# Changing a minibinder's interface with a DUF4926 protein

The target, a DUF4926 domain-containing protein from Nostocaceae: MTITNYELNLVLTSGDTVKVLANDLVEVRPIDDDDHWIAEVFEVTTTSGDTYEVDRTAVDGGTETMLLQAIDPD

The starting design, an 84-residue minibinder: SEKAKRRIIHENNRPFLIEFKRLLAEKGLSDANIFYMAAGHIKPHRIESMEFAIDNGLSLEATVKRNAEIAVEIYLEIKEKLAN

This is the structural model for those sequences.
């Protein structure tokens, strides 16, 4: 399932939050474990070229699900 | 340990999403916005129910399936609210 206007609230490992749209995601990859279902830190790259270290455990379930599906859409 | 418990919970997010999507498809429900909103709403309950199941030796598979059923109920509640 893909949407263009869903707002993601990325909670960073720094404690800061960043709002991005689902359509702005370019790449998501796990950082702290090769298995993205286990990983608790994701690197998120946006269309602006910015990269963020996101705390998977701190984000809401919609944001978490979106990030997990960006790595493995199935 | 708490780390081991978190690992189990994270691993079971995958079969949860598979079952949730399967149930939605079975019912002809396909709104992606509502899907993500429901996933958002269920996260605290999903974590709590999985922790309870781990602590009490209950079936993780059964807990995942029950959570997917609850997620569909939340989906339908959101859908109804947005329609009104």
């Amino acid at each position: 399932m893909t949407i263009t206007n869903y707002e993601l609230n990325l909670v960073l490992t720094s404690g800061d939050t960043v709002k991005v749209l689902a359509n702005d995601l370019v790449e998501v990859r796990p950082i702290d474990d090769d298995d993205h279902w286990i990983a608790e830190v994701f690197e998120v790259t946006t269309t602006s070229g910015d990269t963020y270290e996101v705390d998977r455990t701190a984000v809401d379930g919609g944001t978490e699900t979106m990030l997990l599906q960006a790595i493995d859409p199935d | 340990s708490e780390k081991a418990k978190r690992r189990i919970i994270h691993e079971n997010n995958r079969p949860f999403l598979i079952e949730f999507k399967r149930l939605l498809a079975e019912k002809g429900l396909s709104d992606a916005n509502i899907f993500y909103m429901a996933a958002g709403h269920i996260k605290p309950h999903r974590i709590e129910s999985m922790e309870f199941a781990i602590d009490n030796g209950l079936s993780l598979e059964a807990t995942v399936k029950r959570n997917a059923e609850i997620a569909v109920e939340i989906y339908l509640e959101i859908k109804e609210k947005l329609a009104n």

The binder's first helix lies against target loop residues Trp37, Ile38 and Glu40. Its second helix meets the target's Met1, Ile3 and Tyr6 and a largely helical stretch from Arg56 to Gln69. All structures and outcomes here are computed; nothing is measured.

## Step 1: R7K and K43Y

Together, R7K and K43Y are predicted to be very harmful and are dropped. Binder Arg7 rests against target Ile38, while binder Lys43 hydrogen-bonds to the target backbone at Arg56 and Val59 and forms a salt bridge with Glu64. The variant cannot be placed reliably; tyrosine plausibly fails to replace lysine's charged tip.

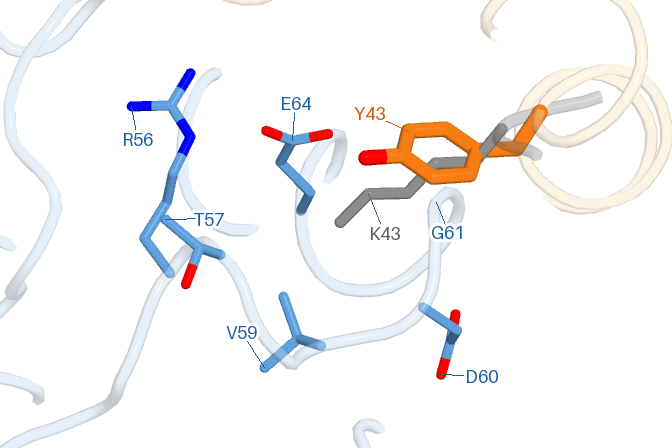
K43Y is shown with the old side chain gray, the new one orange, and target residues, including Arg56, Val59 and Glu64, blue. These views use one predicted model apiece and draw its polar contacts as dashes; a bond that most other predictions lack is treated as absent in the text.

## Step 2: L17V and N33H

With L17V and N33H, the design underperforms in silico, so neither stays. Binder His33 gains packing against target Ile3 and Tyr6. However, the shorter Val17 gives up leucine's packing on target Trp37 and Thr65, and binder Lys21 loses its hydrogen bond to target Gln69. These losses may outweigh the gain.

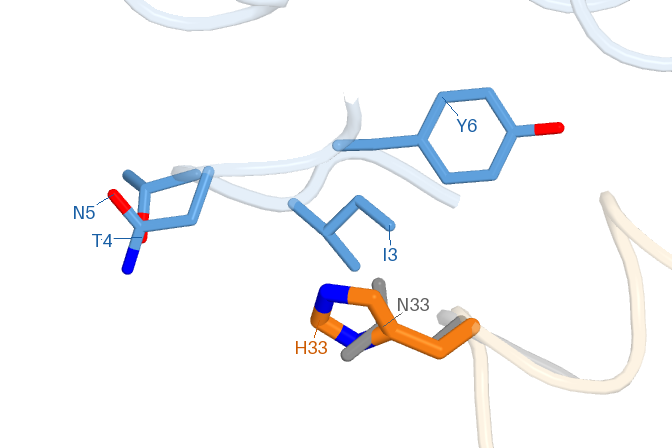
N33H is shown beside target Ile3 and Tyr6.

## Step 3: N13T and Y36F

N13T with Y36F is predicted to be helpful, giving the best design so far. Binder residue 13 stays against target Trp37, but its hydrogen bond moves from target Glu64 to Arg56. Binder Phe36 loses tyrosine's hydrogen bond to target Gln69, yet packs against it and still meets Ile3, Tyr6, Gly62, Thr65 and Met66. A plain ring may suit this largely nonpolar patch, though either change could be responsible.

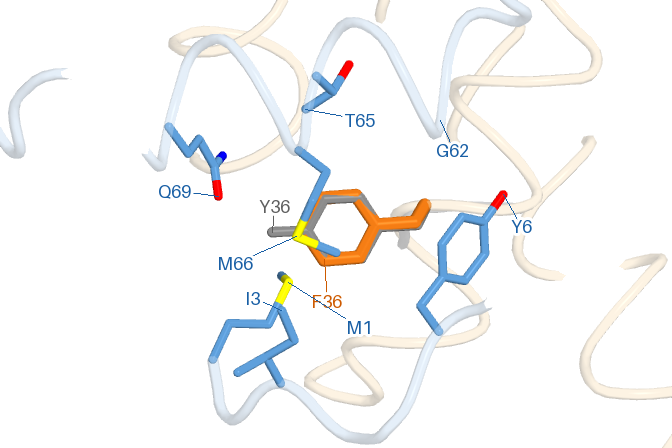
Y36F sits among target Ile3, Tyr6, Met66 and Gln69.

## Step 4: L24F and A32K

The pair L24F and A32K is predicted to destabilize the complex and is discarded. The binder sits differently: its Lys32 leaves target Ile3 for Trp37 and a salt bridge with Asp72, and its residue 24, formerly grazing target Met1, also meets Trp37. The new contacts apparently do not compensate for the rearrangement.

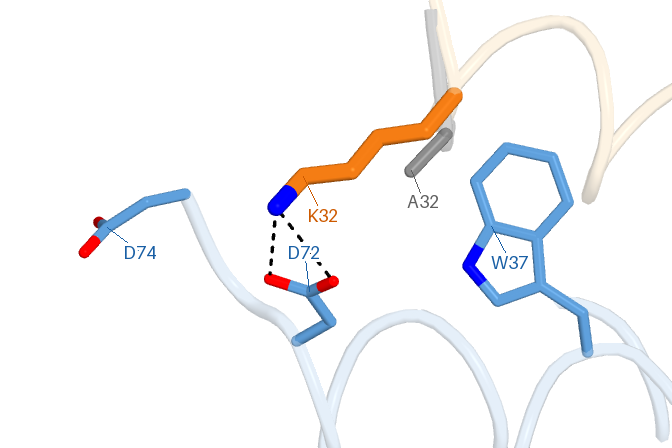
A32K appears near target Trp37 and Asp72, with the old binder laid onto the new pose.

## Step 5: F36Y and R46I

F36Y and R46I are predicted to be tolerated, without gain, and are not kept. Binder Tyr36 regains its hydrogen bond to target Gln69, while the binder loses Arg46's salt bridge to target Glu64 and Thr13's bond to target Arg56. Gains and losses may cancel, or each may matter little.

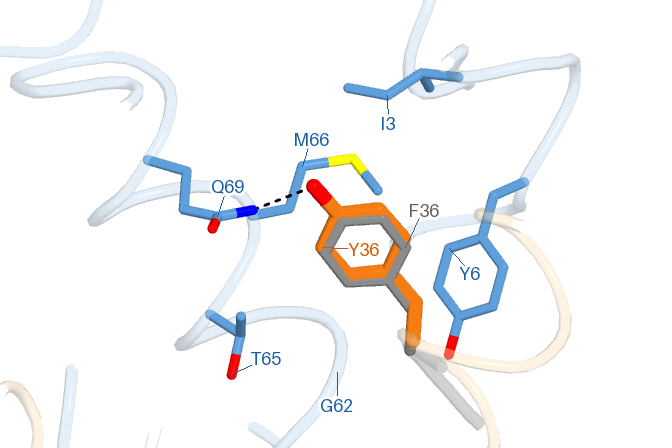
F36Y is shown with target Tyr6, Thr65 and Gln69.

## Step 6: A32L and A39L

A32L plus A39L outperforms the best design so far in silico, and both carry forward. In binder helix 2, Leu32 keeps alanine's contact with target Ile3, and Leu39 packs against target Thr65, which alanine hardly reached. Neighboring contacts shift: binder Lys43 gains target Asp60, while binder Phe35 loosens from target Thr65. The larger nonpolar side chains probably fill spare room.

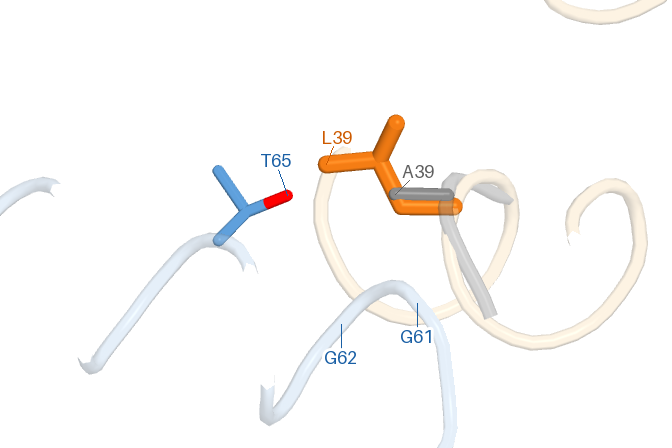
A39L faces target Gly61, Gly62 and Thr65.

## Step 7: R14K and N33E

Combining R14K and N33E is predicted to be harmless but no improvement, so neither is adopted. Binder Lys14 lies against target Trp37 as arginine did, consistent with their similar long, cationic side chains. Binder residue 33 trades target Met1 and a hydrogen bond to the Thr2 backbone for packing on Ile3.

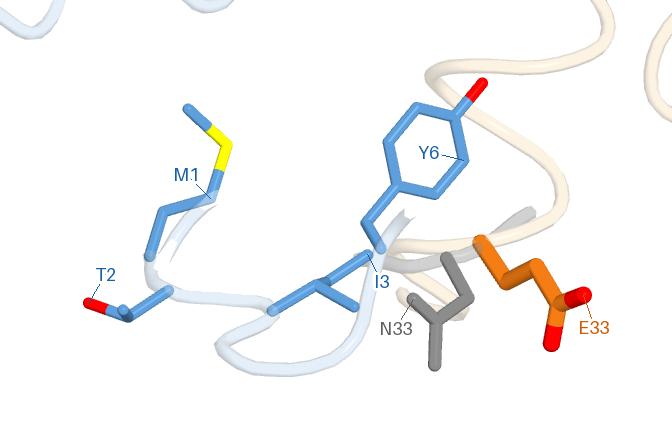
N33E lies beside target Met1, Thr2 and Ile3.

## Step 8: H10V and K43W

H10V with K43W is predicted to be severely damaging and is dropped. Binder Val10 keeps target Ile38 but loses histidine's contact with Arg56 and hydrogen bond to Glu40. Binder Trp43 hydrogen-bonds to target Glu64, but lacks lysine's salt bridge and backbone bonds. Either loss of polar contacts could explain the result.

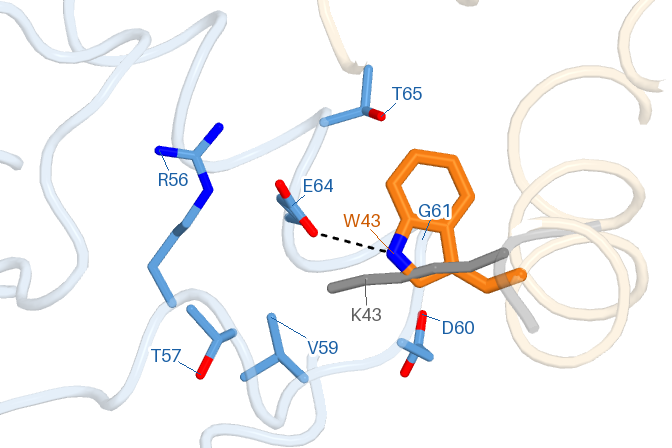
K43W is shown with target Arg56, Val59 and Glu64.

## Step 9: F36T and R46F

The variant with F36T and R46F underperforms badly in silico and is set aside. No dependable binding arrangement emerges. Threonine is probably too small to cover the target's Ile3, Tyr6 and Met66 as binder Phe36 does, and phenylalanine cannot make binder Arg46's salt bridge to target Glu64.

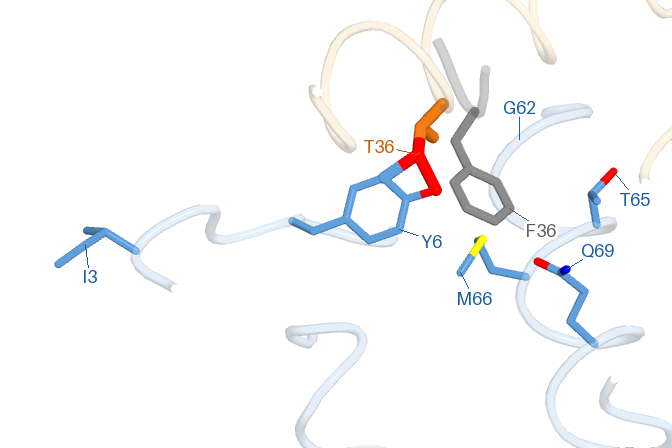
F36T appears among target Ile3, Tyr6 and Met66.

## Step 10: H10F and R14K

H10F and R14K are predicted to be harmful together and are not retained. Binder Phe10 keeps histidine's packing and adds target Thr57, but cannot hydrogen-bond to target Glu40. Binder Lys14 still meets target Trp37 and appears tolerated in step 7, so the missing hydrogen bond is the likelier cause.

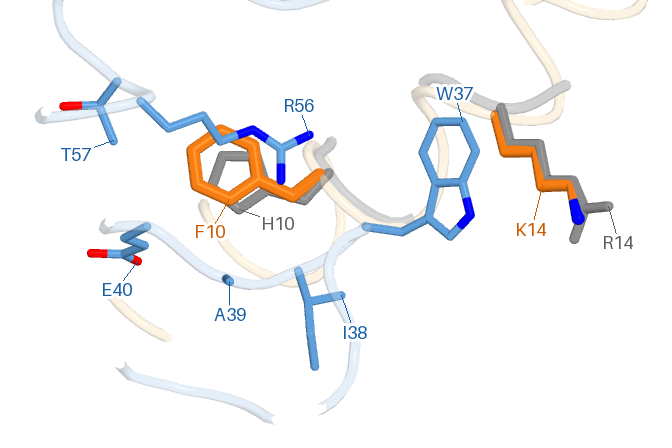
H10F and R14K are shown near target Trp37, Glu40 and Arg56.

## Step 11: T13I and L32W

Introducing T13I and L32W is predicted to destabilize the complex greatly, so both are dropped. Binder Ile13 still lies against target Trp37, though without threonine's hydroxyl. Binder Trp32 loses leucine's packing on target Ile3 and only brushes Thr2, while binder Asn33 loses target Met1. Tryptophan may fit poorly here, but its effect is not isolated.

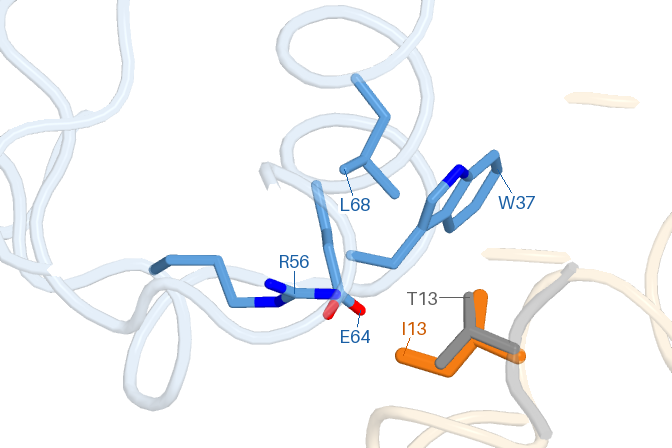
T13I sits near target Trp37, Arg56 and Glu64.

## Step 12: H41E and I74K

H41E and I74K are predicted to be neutral and are not carried forward. These binder positions, in helices 2 and 3, make no lasting target contact before or after, which probably explains the indifference.

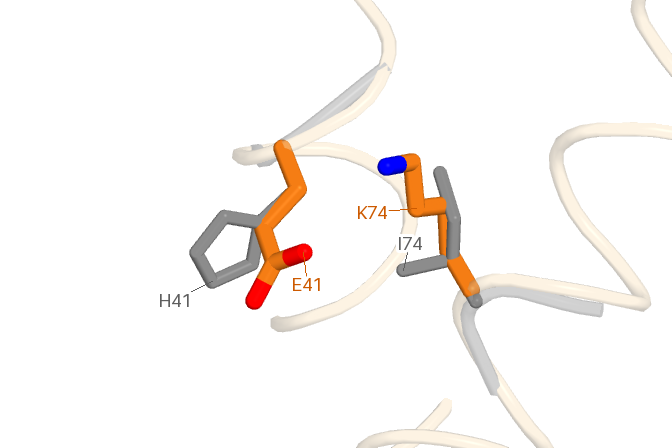
H41E and I74K are shown with no target residue close enough to draw.

## Step 13: E11F and R14W

E11F with R14W is predicted to be highly damaging and is discarded. Binder Glu11 and Arg14 rest on target Ile38 and Trp37, respectively. Two bulky rings may crowd this loop, but the variant's placement is too uncertain to tell.

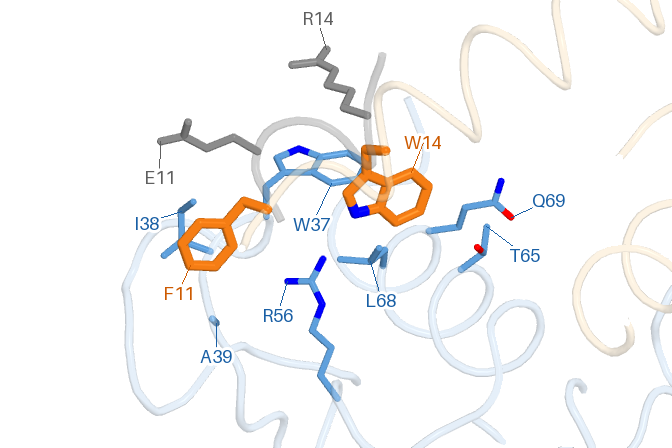
R14W and E11F appear near target Trp37 and Ile38, with the variant laid onto the earlier design's pose.

## Step 14: N33V and M37R

N33V and M37R are predicted to be advantageous together and enter the best design so far. Binder Val33 keeps target Met1 but gives up asparagine's hydrogen bond to the target's Thr2 backbone. Binder Arg37, like methionine, only grazes target Tyr6. These contacts do not explain the gain.

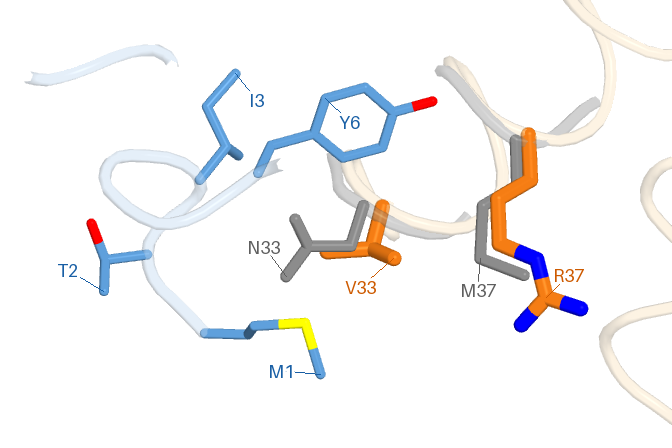
N33V and M37R lie near target Met1, Thr2 and Tyr6.

## Step 15: L32M and F35M

The changes L32M and F35M are predicted to make little difference and are not kept. Binder residue 32 loosens from target Ile3, and residue 35 loses its faint contact with target Thr65 and Gln69. Neither contact seems critical.

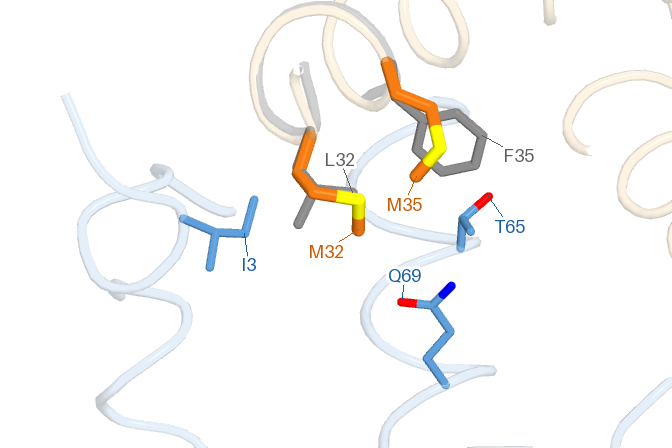
L32M and F35M are shown with target Ile3, Thr65 and Gln69.

## Step 16: H10E and F36K

With H10E and F36K, the design underperforms severely in silico, and neither stays. The model finds no convincing placement. Binder Glu10 would plausibly repel target Glu40, histidine's hydrogen-bond partner, while Lys36 would put a charge in the nonpolar patch that phenylalanine covers.

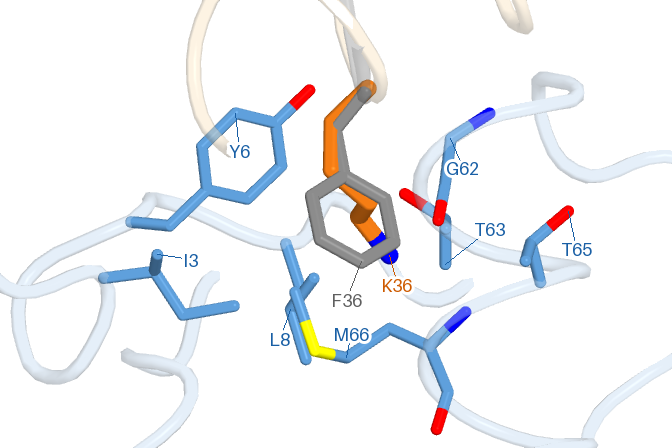
F36K appears near target Ile3, Tyr6 and Met66, with the variant laid onto the earlier design's pose.

## Step 17: R6N and L39T

R6N plus L39T is predicted to be very harmful and is dropped. Binder Asn6 loses arginine's salt bridge to target Glu40, and Thr39 only skims target Thr65, where leucine packed. Binder Phe35 regains packing on Thr65, apparently too little to compensate.

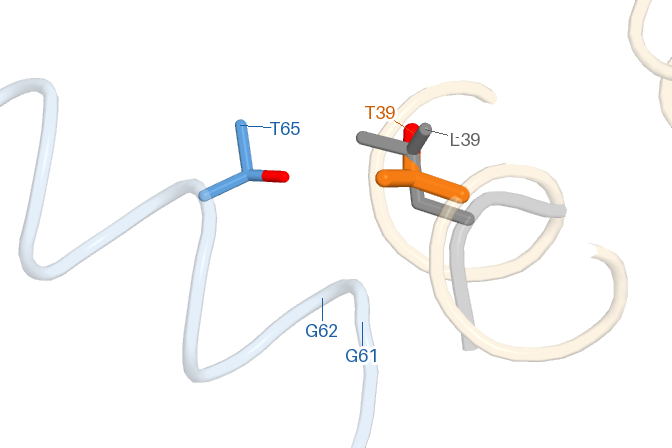
L39T faces target Gly61, Gly62 and Thr65.

## The final design

The overall best, from step 14, carries N13T, A32L, N33V, Y36F, M37R and A39L. It far outperforms the start in silico, with a confidently predicted interface.

Its sequence: SEKAKRRIIHENTRPFLIEFKRLLAEKGLSDLVIFFRALGHIKPHRIESMEFAIDNGLSLEATVKRNAEIAVEIYLEIKEKLAN

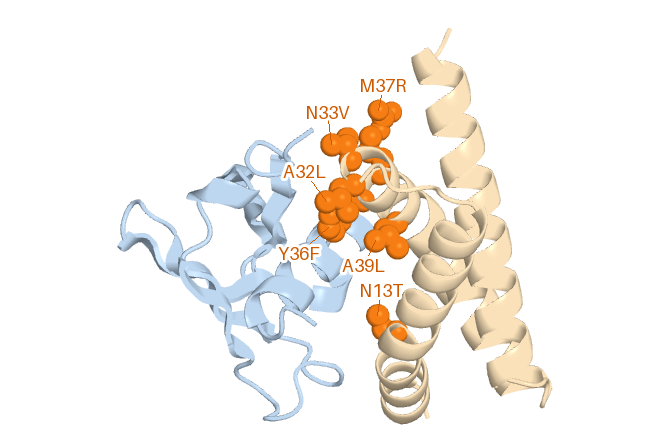
The whole final complex shows the target in pale blue, the binder in pale orange and side chains that differ from the start as orange spheres.

## What this target wants

Because changes come in pairs, preferences at single positions are inferences. The predictions favor polar partners for the target's acidic residues: binder Arg6 and His10 at Glu40, and binder Lys43 at Glu64 and the nearby backbone. Binder Arg46 appears more dispensable.

They also favor an aromatic ring at binder position 36 against target Ile3, Tyr6 and Met66, with medium-sized nonpolar side chains at binder positions 32, 33 and 39. Around target Trp37, they favor binder Thr13, Leu17 and a long cationic residue at 14.

The predictions argue against aromatic replacements for Lys43, small polar or charged residues at 36, replacing His10, shortening Arg6 or Leu39, and bulky rings at binder positions 11, 14 and 32.